The starting design is an 80-residue minibinder that lays a four-stranded sheet against an anti-sigma factor antagonist from an unclassified Ruminococcus. The target sequence may be one domain of that protein.

Target: MELNITSKDGKIIAEVQGRIDTTNSEGFQQAMLSETAKTDDLVLDCAKLIYISSAGLRALLSTHKVMAGKSGKFTLTNVSEDVMEIFDITGFSDILTII

Starting design: SAEFYIVYQYIPGRVYFDDDPRLDPRLAARARRIAEQVRRRYPNSRIIVVVRERDGDRRILVRVRDPRGRVRELTYNVNQ

This is the structural model for those sequences.
């Protein structure tokens, strides 16, 4: 799993690649939470994300809760069909903002 | 409130298993057996099997999407 962070126009864009699983989800969560402190507009670009485990879903929920608690935006973009199936069956598609 | 564990995801050419240690191994094994039965019945379909835990209630949720995009959803109640 690789995570590339960029900043543009007050927005932070985190591009994630590969799989989010038990081996890397804690690091992913800490990286995302670190970014929540720096912006009110956080984007997770999922174009290269091929799988997310339950641990990864917990990391997304934590990020969502922090951004929601400070009235910021947390948006997922370019979610693949395979990852969208995971979001759909778990109900995360009703919680997360996915464009 | 609810916890989810992605026990099995089959996409033609790839299989993913969640190794989350929070999931009861007996429940994981049961969900895997269901996944195997479903894969045999729907061999060309995309399959996801999830364990949902909510307030002591545990269920195995199955979604099957055939090559034409038609979706079937199954729910298995787990009494322990």
């Amino acid at each position: 799993m690789e995570l590339n962070i960029t900043s543009k126009d007050g927005k932070i864009i985190a591009e994630v690649q590969g799989r989010i699983d038990t081996t890397n989800s804690e690091g992913f969560q800490q990286a995302m939470l670190s970014e929540t402190a720096k912006t009110d507009d956080l984007v997770l670009d999922c174009a290269k994300l091929i799988y997310i485990s339950s641990a990864g879903l917990r990391a997304l929920l934590s990020t969502h809760k922090v951004m929601a608690g400070k009235s910021g935006k947390f948006t997922l973009t370019n979610v693949s069909e395979d990852v969208m199936e995971i979001f759909d069956i778990t109900g995360f598609s009703d919680i997360l903002t996915i464009i | 409130s609810a916890e989810f564990y992605i026990v099995y995801q089959y996409i033609p050419g790839r299989v993913y298993f969640d190794d989350d240690p929070r999931l009861d191994p007996r429940l994981a094994a049961r969900a895997r057996r269901i996944a195997e039965q479903v894969r045999r019945r729907y061999p060309n379909s995309r399959i996801i099997v999830v364990v949902r835990e909510r307030d002591g209630d545990r269920r195995i949720l199955v979604r099957v999407r055939d090559p034409r995009g038609r979706v079937r959803e199954l729910t298995y109640n787990v009494n322990q």

Every structure and binding outcome here comes from computation, not experiment.

The binder's Phe4, Ile6, Ile48, Val50 and Leu61 cover a largely nonpolar target patch that includes Leu57, Ile86, Ile89 and Thr90, while its Tyr16 lies against target Arg19 and Tyr51. Binder Gln9, Asp18 and Asp19 hydrogen-bond to target Asp82, Ser54 and Thr22, respectively. The binder's Glu3 and Asp20 pair with target Arg58, and its Arg46, Arg63 and Arg65 face the target's acidic Asp82, Glu85 and Asp88.

Each mutant is compared with the parent, the best design up to that point. All edits are to the binder.

Tyr16Trp+Asp20Tyr is predicted to bind more weakly. On strand 2, tryptophan keeps target Tyr51 but loses Arg19. In the following loop, Tyr20 finds no stable partner, whereas the aspartate hydrogen-bonded to target Ser54 and formed a salt bridge with Arg58. Losing that charge pair is a plausible cost, though either edit could contribute.

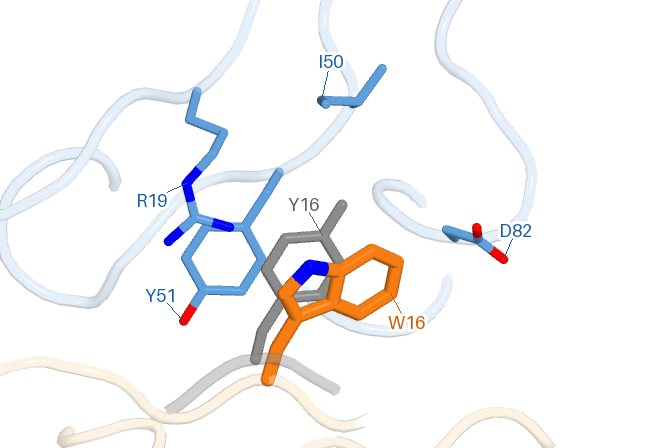
Tyr16Trp beside target Arg19, Ile50, Tyr51 and Asp82, with the old side chain in gray, the new one in orange and target residues in blue. These views use one predicted model apiece and draw its polar contacts as dashes; the discussion ignores those that don't recur across predictions.

With Arg22Asn+Arg46Gln, computed binding goes down. Asn22, in the loop, only grazes target Arg58, which the arginine lay against despite their like charges. On strand 3, Gln46 gives up the salt bridge to target Asp82 and the contact with Glu81. A neutral amide probably serves this acidic edge less well.

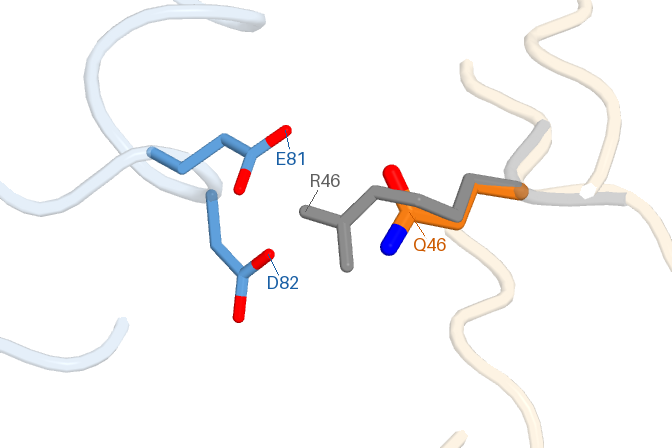
Arg46Gln with target Glu81 and Asp82.

Phe4Leu+Asp20Arg is predicted to be strongly deleterious. The mutant cannot be placed reliably on the target, so its contacts are unknown. In the parent, Phe4 on strand 1 rests on target Thr90 and Asp20 pairs with Arg58. Reversing the charge beside that arginine may well cause repulsion.

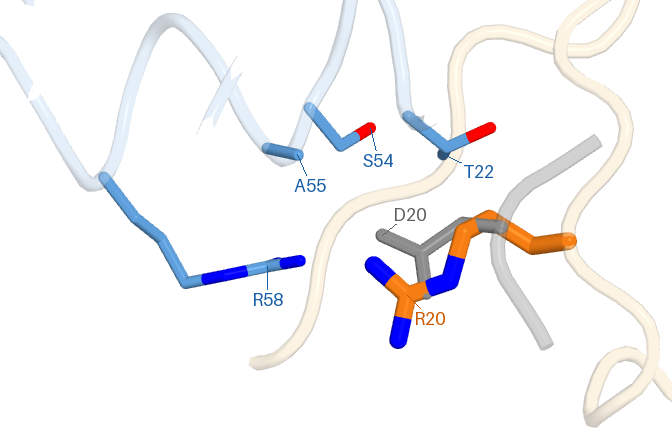
Asp20Arg with target Thr22, Ser54, Ala55 and Arg58.

Phe4Met+Phe17Tyr is predicted to be neutral, and the parent stays. Methionine, also large and nonpolar, takes over the contact with target Thr90. Tyr17 on strand 2 only brushes target Tyr51, as the phenylalanine did. Binder Asp20 loses its hydrogen bond to target Ser54, which suggests that this bond is dispensable.

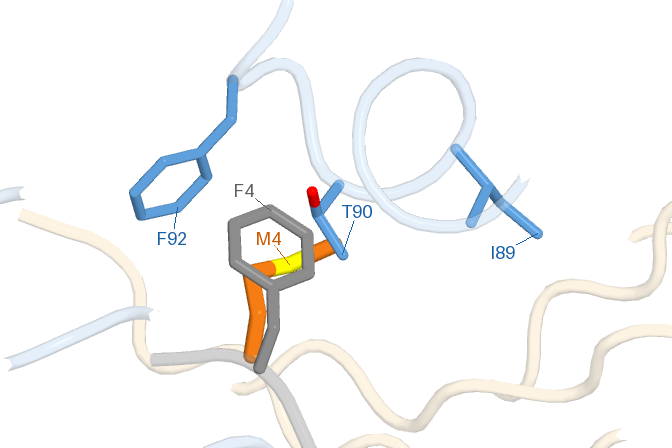
Phe4Met with target Ile89, Thr90 and Phe92.

Computed binding goes down with Tyr16Ile+Leu61Val. Isoleucine still meets target Tyr51 but no longer Arg19, and the shorter Val61 on strand 4 scarcely reaches target Ile89. Both edits shrink a side chain, so they probably bury less of the target's surface.

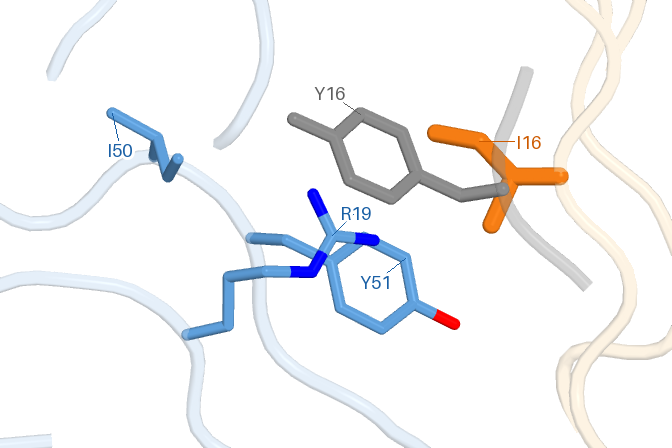
Tyr16Ile with target Arg19, Ile50 and Tyr51.

Tyr16Arg+Asp18Ser is predicted to bind much more weakly. Arg16 leaves target Arg19 and Tyr51 and only skims Ile50 and Asp82. Ser18, also on strand 2, loses the aspartate's hydrogen bonds to the side chain and backbone of target Ser54. That residue lies at the start of a helix, where exposed backbone amides typically welcome a carboxylate. Binder Asp20 also lets go of target Arg58, so the disruption extends into the loop.

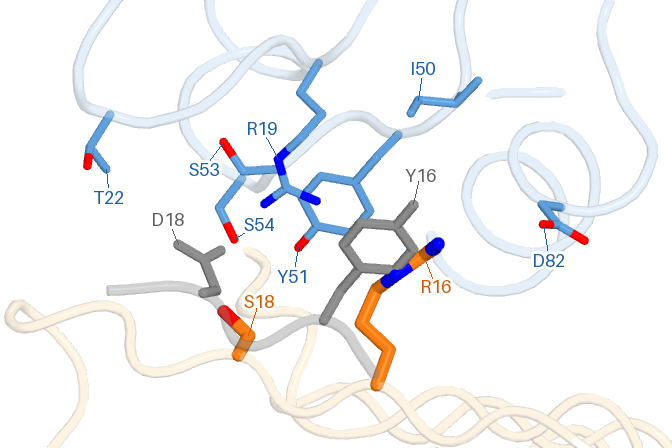
Tyr16Arg+Asp18Ser with target Arg19, Tyr51, Ser53, Ser54 and Asp82.

For Gln9Arg+Pro21His, the predicted effect is deleterious. Arg9 on strand 1 keeps target Ile86 and reaches Tyr51, but lacks the glutamine's hydrogen bond to the Asp82 backbone. Binder Tyr16 loses target Tyr51, perhaps displaced by the longer side chain. In the loop, Pro21 had only marginal contact with target Thr22, and histidine has no lasting contact.

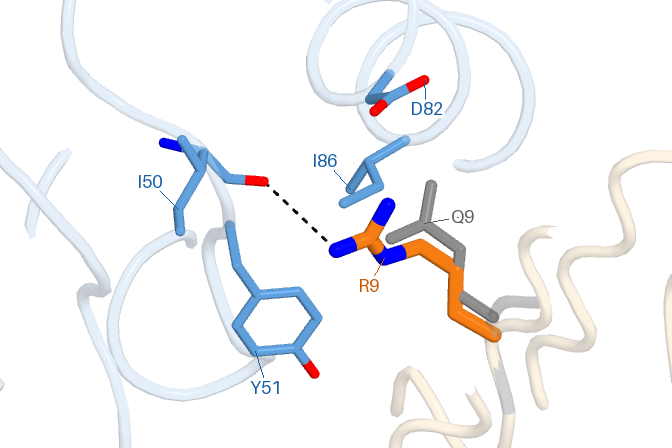
Gln9Arg with target Ile50, Tyr51, Asp82 and Ile86.

Phe4Leu+Asp19Asn lowers computed binding. Leucine keeps target Thr90 and adds Phe92, while Asn19 in the loop loses the hydrogen bond to target Thr22. An amide is a weaker acceptor than a carboxylate, which may explain the drop. Since this mutant still docks with Leu4, Asp20Arg becomes the likelier cause of the earlier large loss.

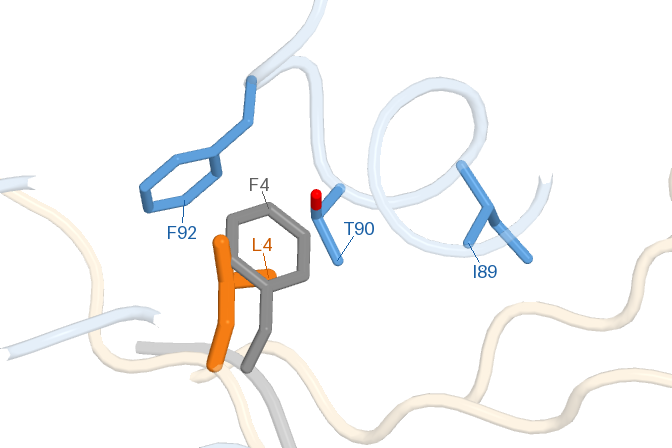
Phe4Leu with target Ile89, Thr90 and Phe92.

Tyr16Phe+Arg63Glu is predicted to bind more weakly. Phenylalanine preserves the contacts with target Arg19 and Tyr51. On strand 4, Arg63 formed salt bridges with target Glu85 and Asp88 and lay across Ile89. Glutamate loses these and puts a negative charge near Glu85, making it the more likely source of the loss.

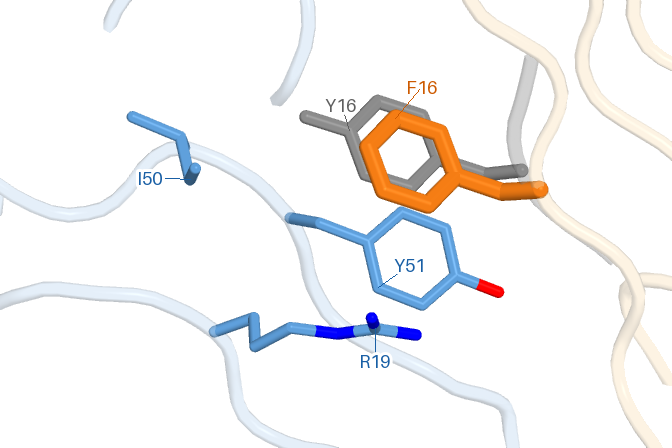
Tyr16Phe with target Arg19, Ile50 and Tyr51.

With Gln9Asp+Asp18Leu, computed binding falls. The binder shifts, and neither new residue holds a contact. Asp9 is shorter than glutamine and cannot ordinarily donate a hydrogen bond to the backbone of target Asp82, while leucine has no polar atoms to offer Ser54. Binder Ile6 also slips off target Ile86, suggesting that these polar residues help keep the sheet in position.

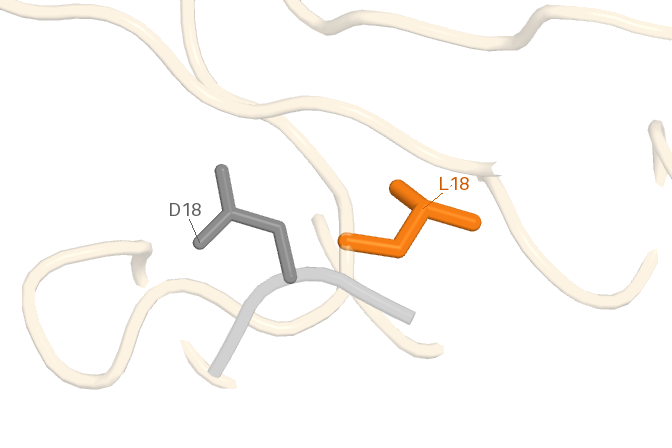
Asp18Leu, with the old binder laid onto the new pose and no target residue near enough to draw.

Tyr16Leu+Arg22Glu is predicted to be deleterious. Glu22 turns a like-charge approach to target Arg58 into a salt bridge, which looks favorable. Leu16 keeps target Tyr51 but drops Arg19. The loss of the ring may outweigh the new charge pair, or Arg22 may have contributed useful packing; the contacts do not settle it.

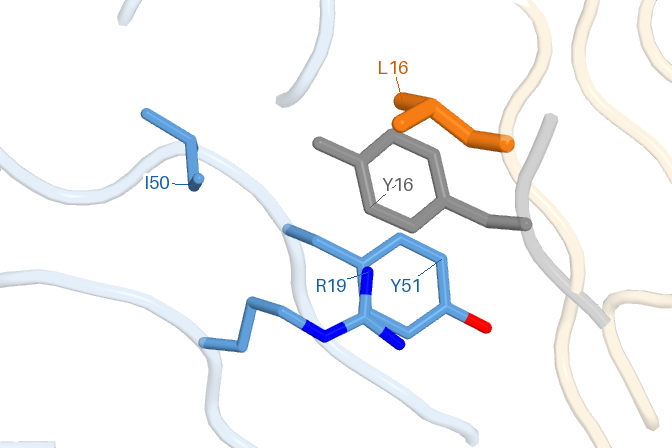
Tyr16Leu with target Arg19, Ile50 and Tyr51.

Asp19His+Arg46Tyr also sends computed binding down. His19 loses the hydrogen bond to target Thr22. Tyr46 trades the salt bridge with target Asp82 for a hydrogen bond to its backbone and packing against Asp82 and Glu85. Meanwhile, binder Gln9 loses both target Asp82 and Ile86, so the new contacts may come at the expense of existing ones.

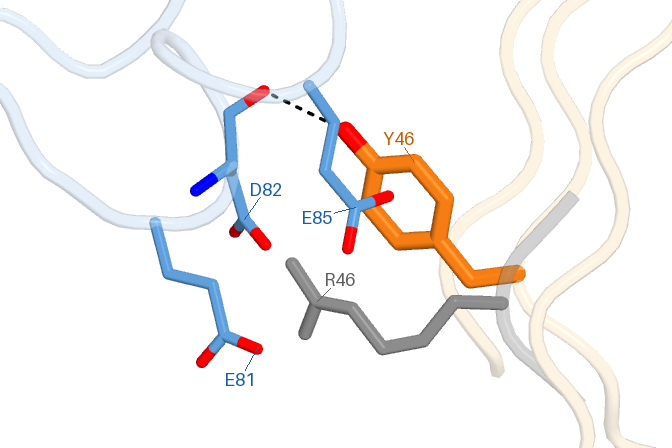
Arg46Tyr with target Glu81, Asp82 and Glu85.

Ile11Val+Tyr16Phe is predicted to bind more tightly and becomes the parent. Valine on strand 1 keeps the contact with target Asp82. Phe16 now sits against target Ile50 and Tyr51 instead of Arg19 and Tyr51, and binder Arg14 also reaches Ile50. A ring without a hydroxyl may suit this nonpolar spot, although neither edit is tested alone. The gain adds to the suspicion that Arg63Glu caused the loss in the earlier Tyr16Phe mutant.

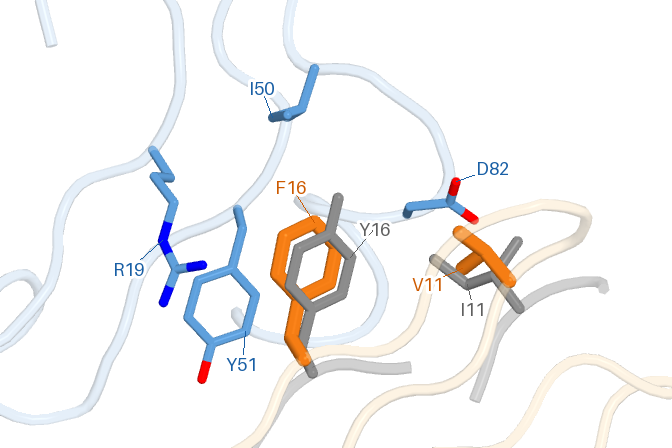
Ile11Val+Tyr16Phe with target Arg19, Ile50, Tyr51 and Asp82.

Computed binding goes down sharply with Phe4Met+Phe16Pro. Met4 still meets target Thr90, though without the backbone hydrogen bond to Ser54 that Phe4 makes in this parent. Proline abandons target Ile50 and Tyr51, and binder Arg14 and Asp18 lose their links to target Ile50 and the Ser54 backbone, respectively. Proline lacks a backbone amide hydrogen and probably distorts strand 2. It is the likelier cause, since Met4 appeared in a neutral mutant.

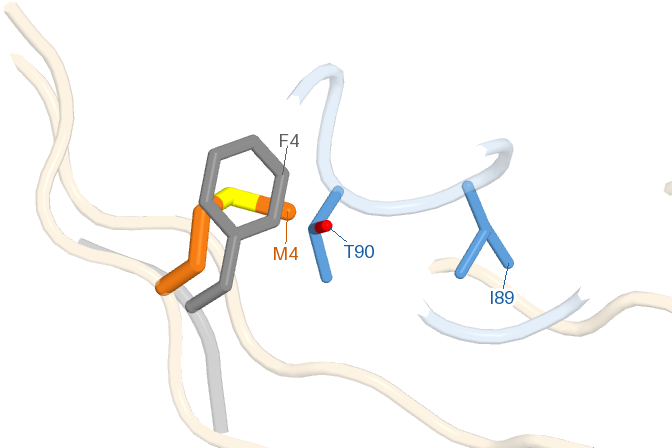
Phe4Met with target Ile89 and Thr90.

Arg46Glu+Arg63Asn is predicted to bind far more weakly. No dependable arrangement of the complex emerges. The parent's arginines pair with target Asp82 and Glu85, and Arg63 also covers Ile89. Removing both positive charges and adding a negative one probably leaves the sheet badly matched to this acidic helix.

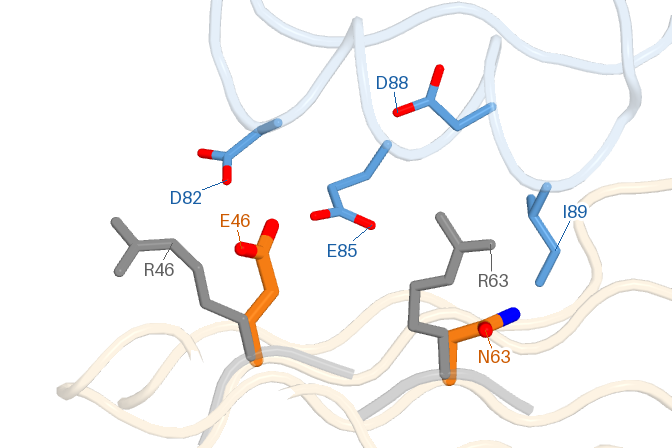
Arg46Glu+Arg63Asn laid onto the parent's pose, with target Asp82, Glu85, Asp88 and Ile89.

The predicted effect of Phe4Lys+Arg63Leu is strongly deleterious. Lys4 still touches target Thr90 but loses the backbone hydrogen bond to Ser54 and brings a charge to a largely nonpolar patch. Leu63 keeps target Ile89 but cannot pair with Glu85. Binder Ile6 also comes away from target Ser53 and Ser54. Either edit could be responsible.

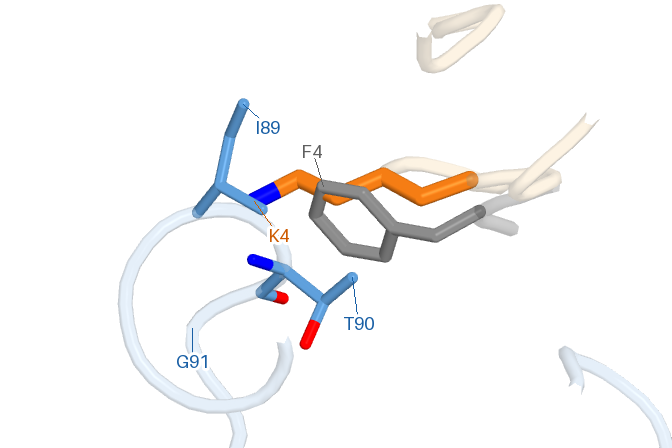
Phe4Lys with target Ile89, Thr90 and Gly91.

With Tyr5His+Phe17Tyr, computed binding goes up, and both edits are carried forward. His5 on strand 1 only grazes target Ser54, where the tyrosine grazed Ser54 and Arg58, and Tyr17 makes no persistent contact. Binder Asp20 settles against target Ser54, while Leu61 loses target Ile89 and Phe4 loses its backbone hydrogen bond. These changes do not explain the gain, which may be indirect.

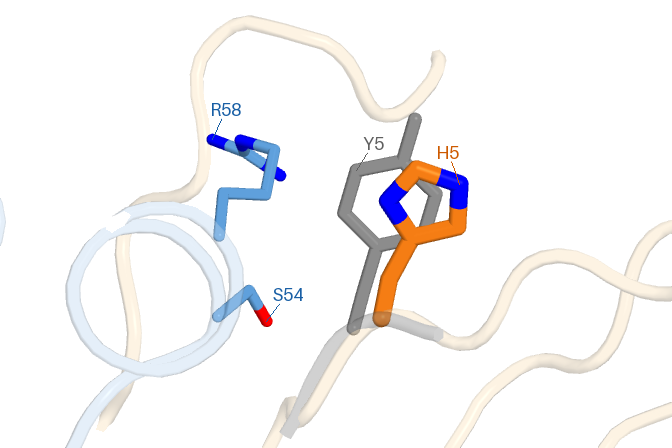
Tyr5His with target Ser54 and Arg58.

Phe4Ser+Arg63Trp is predicted to bind much more weakly. Serine still touches target Thr90 but offers little nonpolar surface. Tryptophan spreads over target Glu85, Asp88 and Ile89 without a salt bridge. Binder Arg46 picks up target Glu85, but Gln9 loses its hydrogen bond to target Asp82 and Arg14 loses Ile50. Added bulk at one position apparently does not make up for lost charge and a smaller side chain at the other.

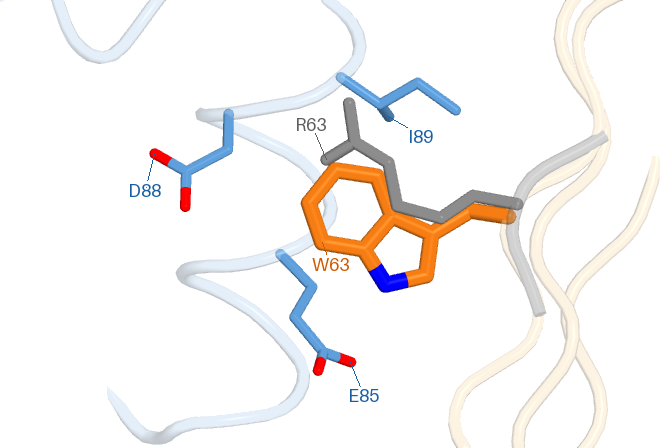
Arg63Trp with target Glu85, Asp88 and Ile89.

The best design carries Tyr5His+Ile11Val+Tyr16Phe+Phe17Tyr. It is predicted to bind far more tightly than the starting design, and its interface is modelled with confidence.

Final design: SAEFHIVYQYVPGRVFYDDDPRLDPRLAARARRIAEQVRRRYPNSRIIVVVRERDGDRRILVRVRDPRGRVRELTYNVNQ

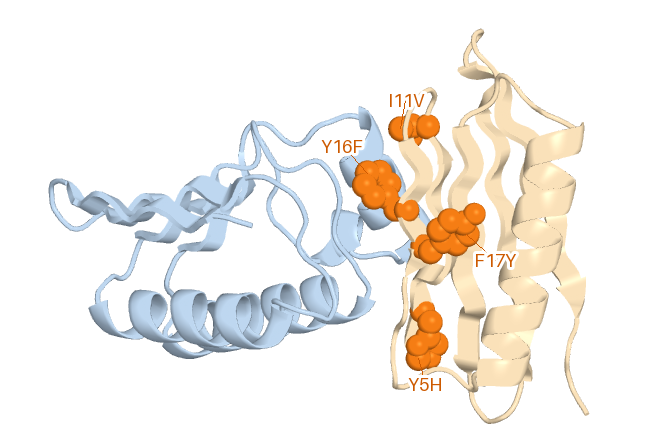
The final complex, with the target in pale blue, the binder in pale orange and the side chains that differ from the start as orange spheres.

For this target, the predictions favor a nonpolar center held in place by polar contacts, although the paired edits leave each residue's share uncertain. Binder Ile6, Ile48 and Val50 cover target Leu57, Ile86 and Ile89, and were never varied. Position 4 appears to need a large nonpolar side chain over target Thr90, and position 16 does best with phenylalanine against target Ile50 and Tyr51, alongside Val11 at target Asp82.

Around this center, the predictions favor binder Gln9 for the backbone of target Asp82, and aspartates at 18, 19 and 20 for target Ser54, Thr22 and Arg58. They also favor arginines at 46 and 63 facing target Asp82 and Glu85, where the unedited binder Arg65 adds a further salt bridge. The changes to avoid are removing or reversing these charges, putting lysine or serine at position 4, and replacing the phenyl ring at position 16, especially with proline or arginine.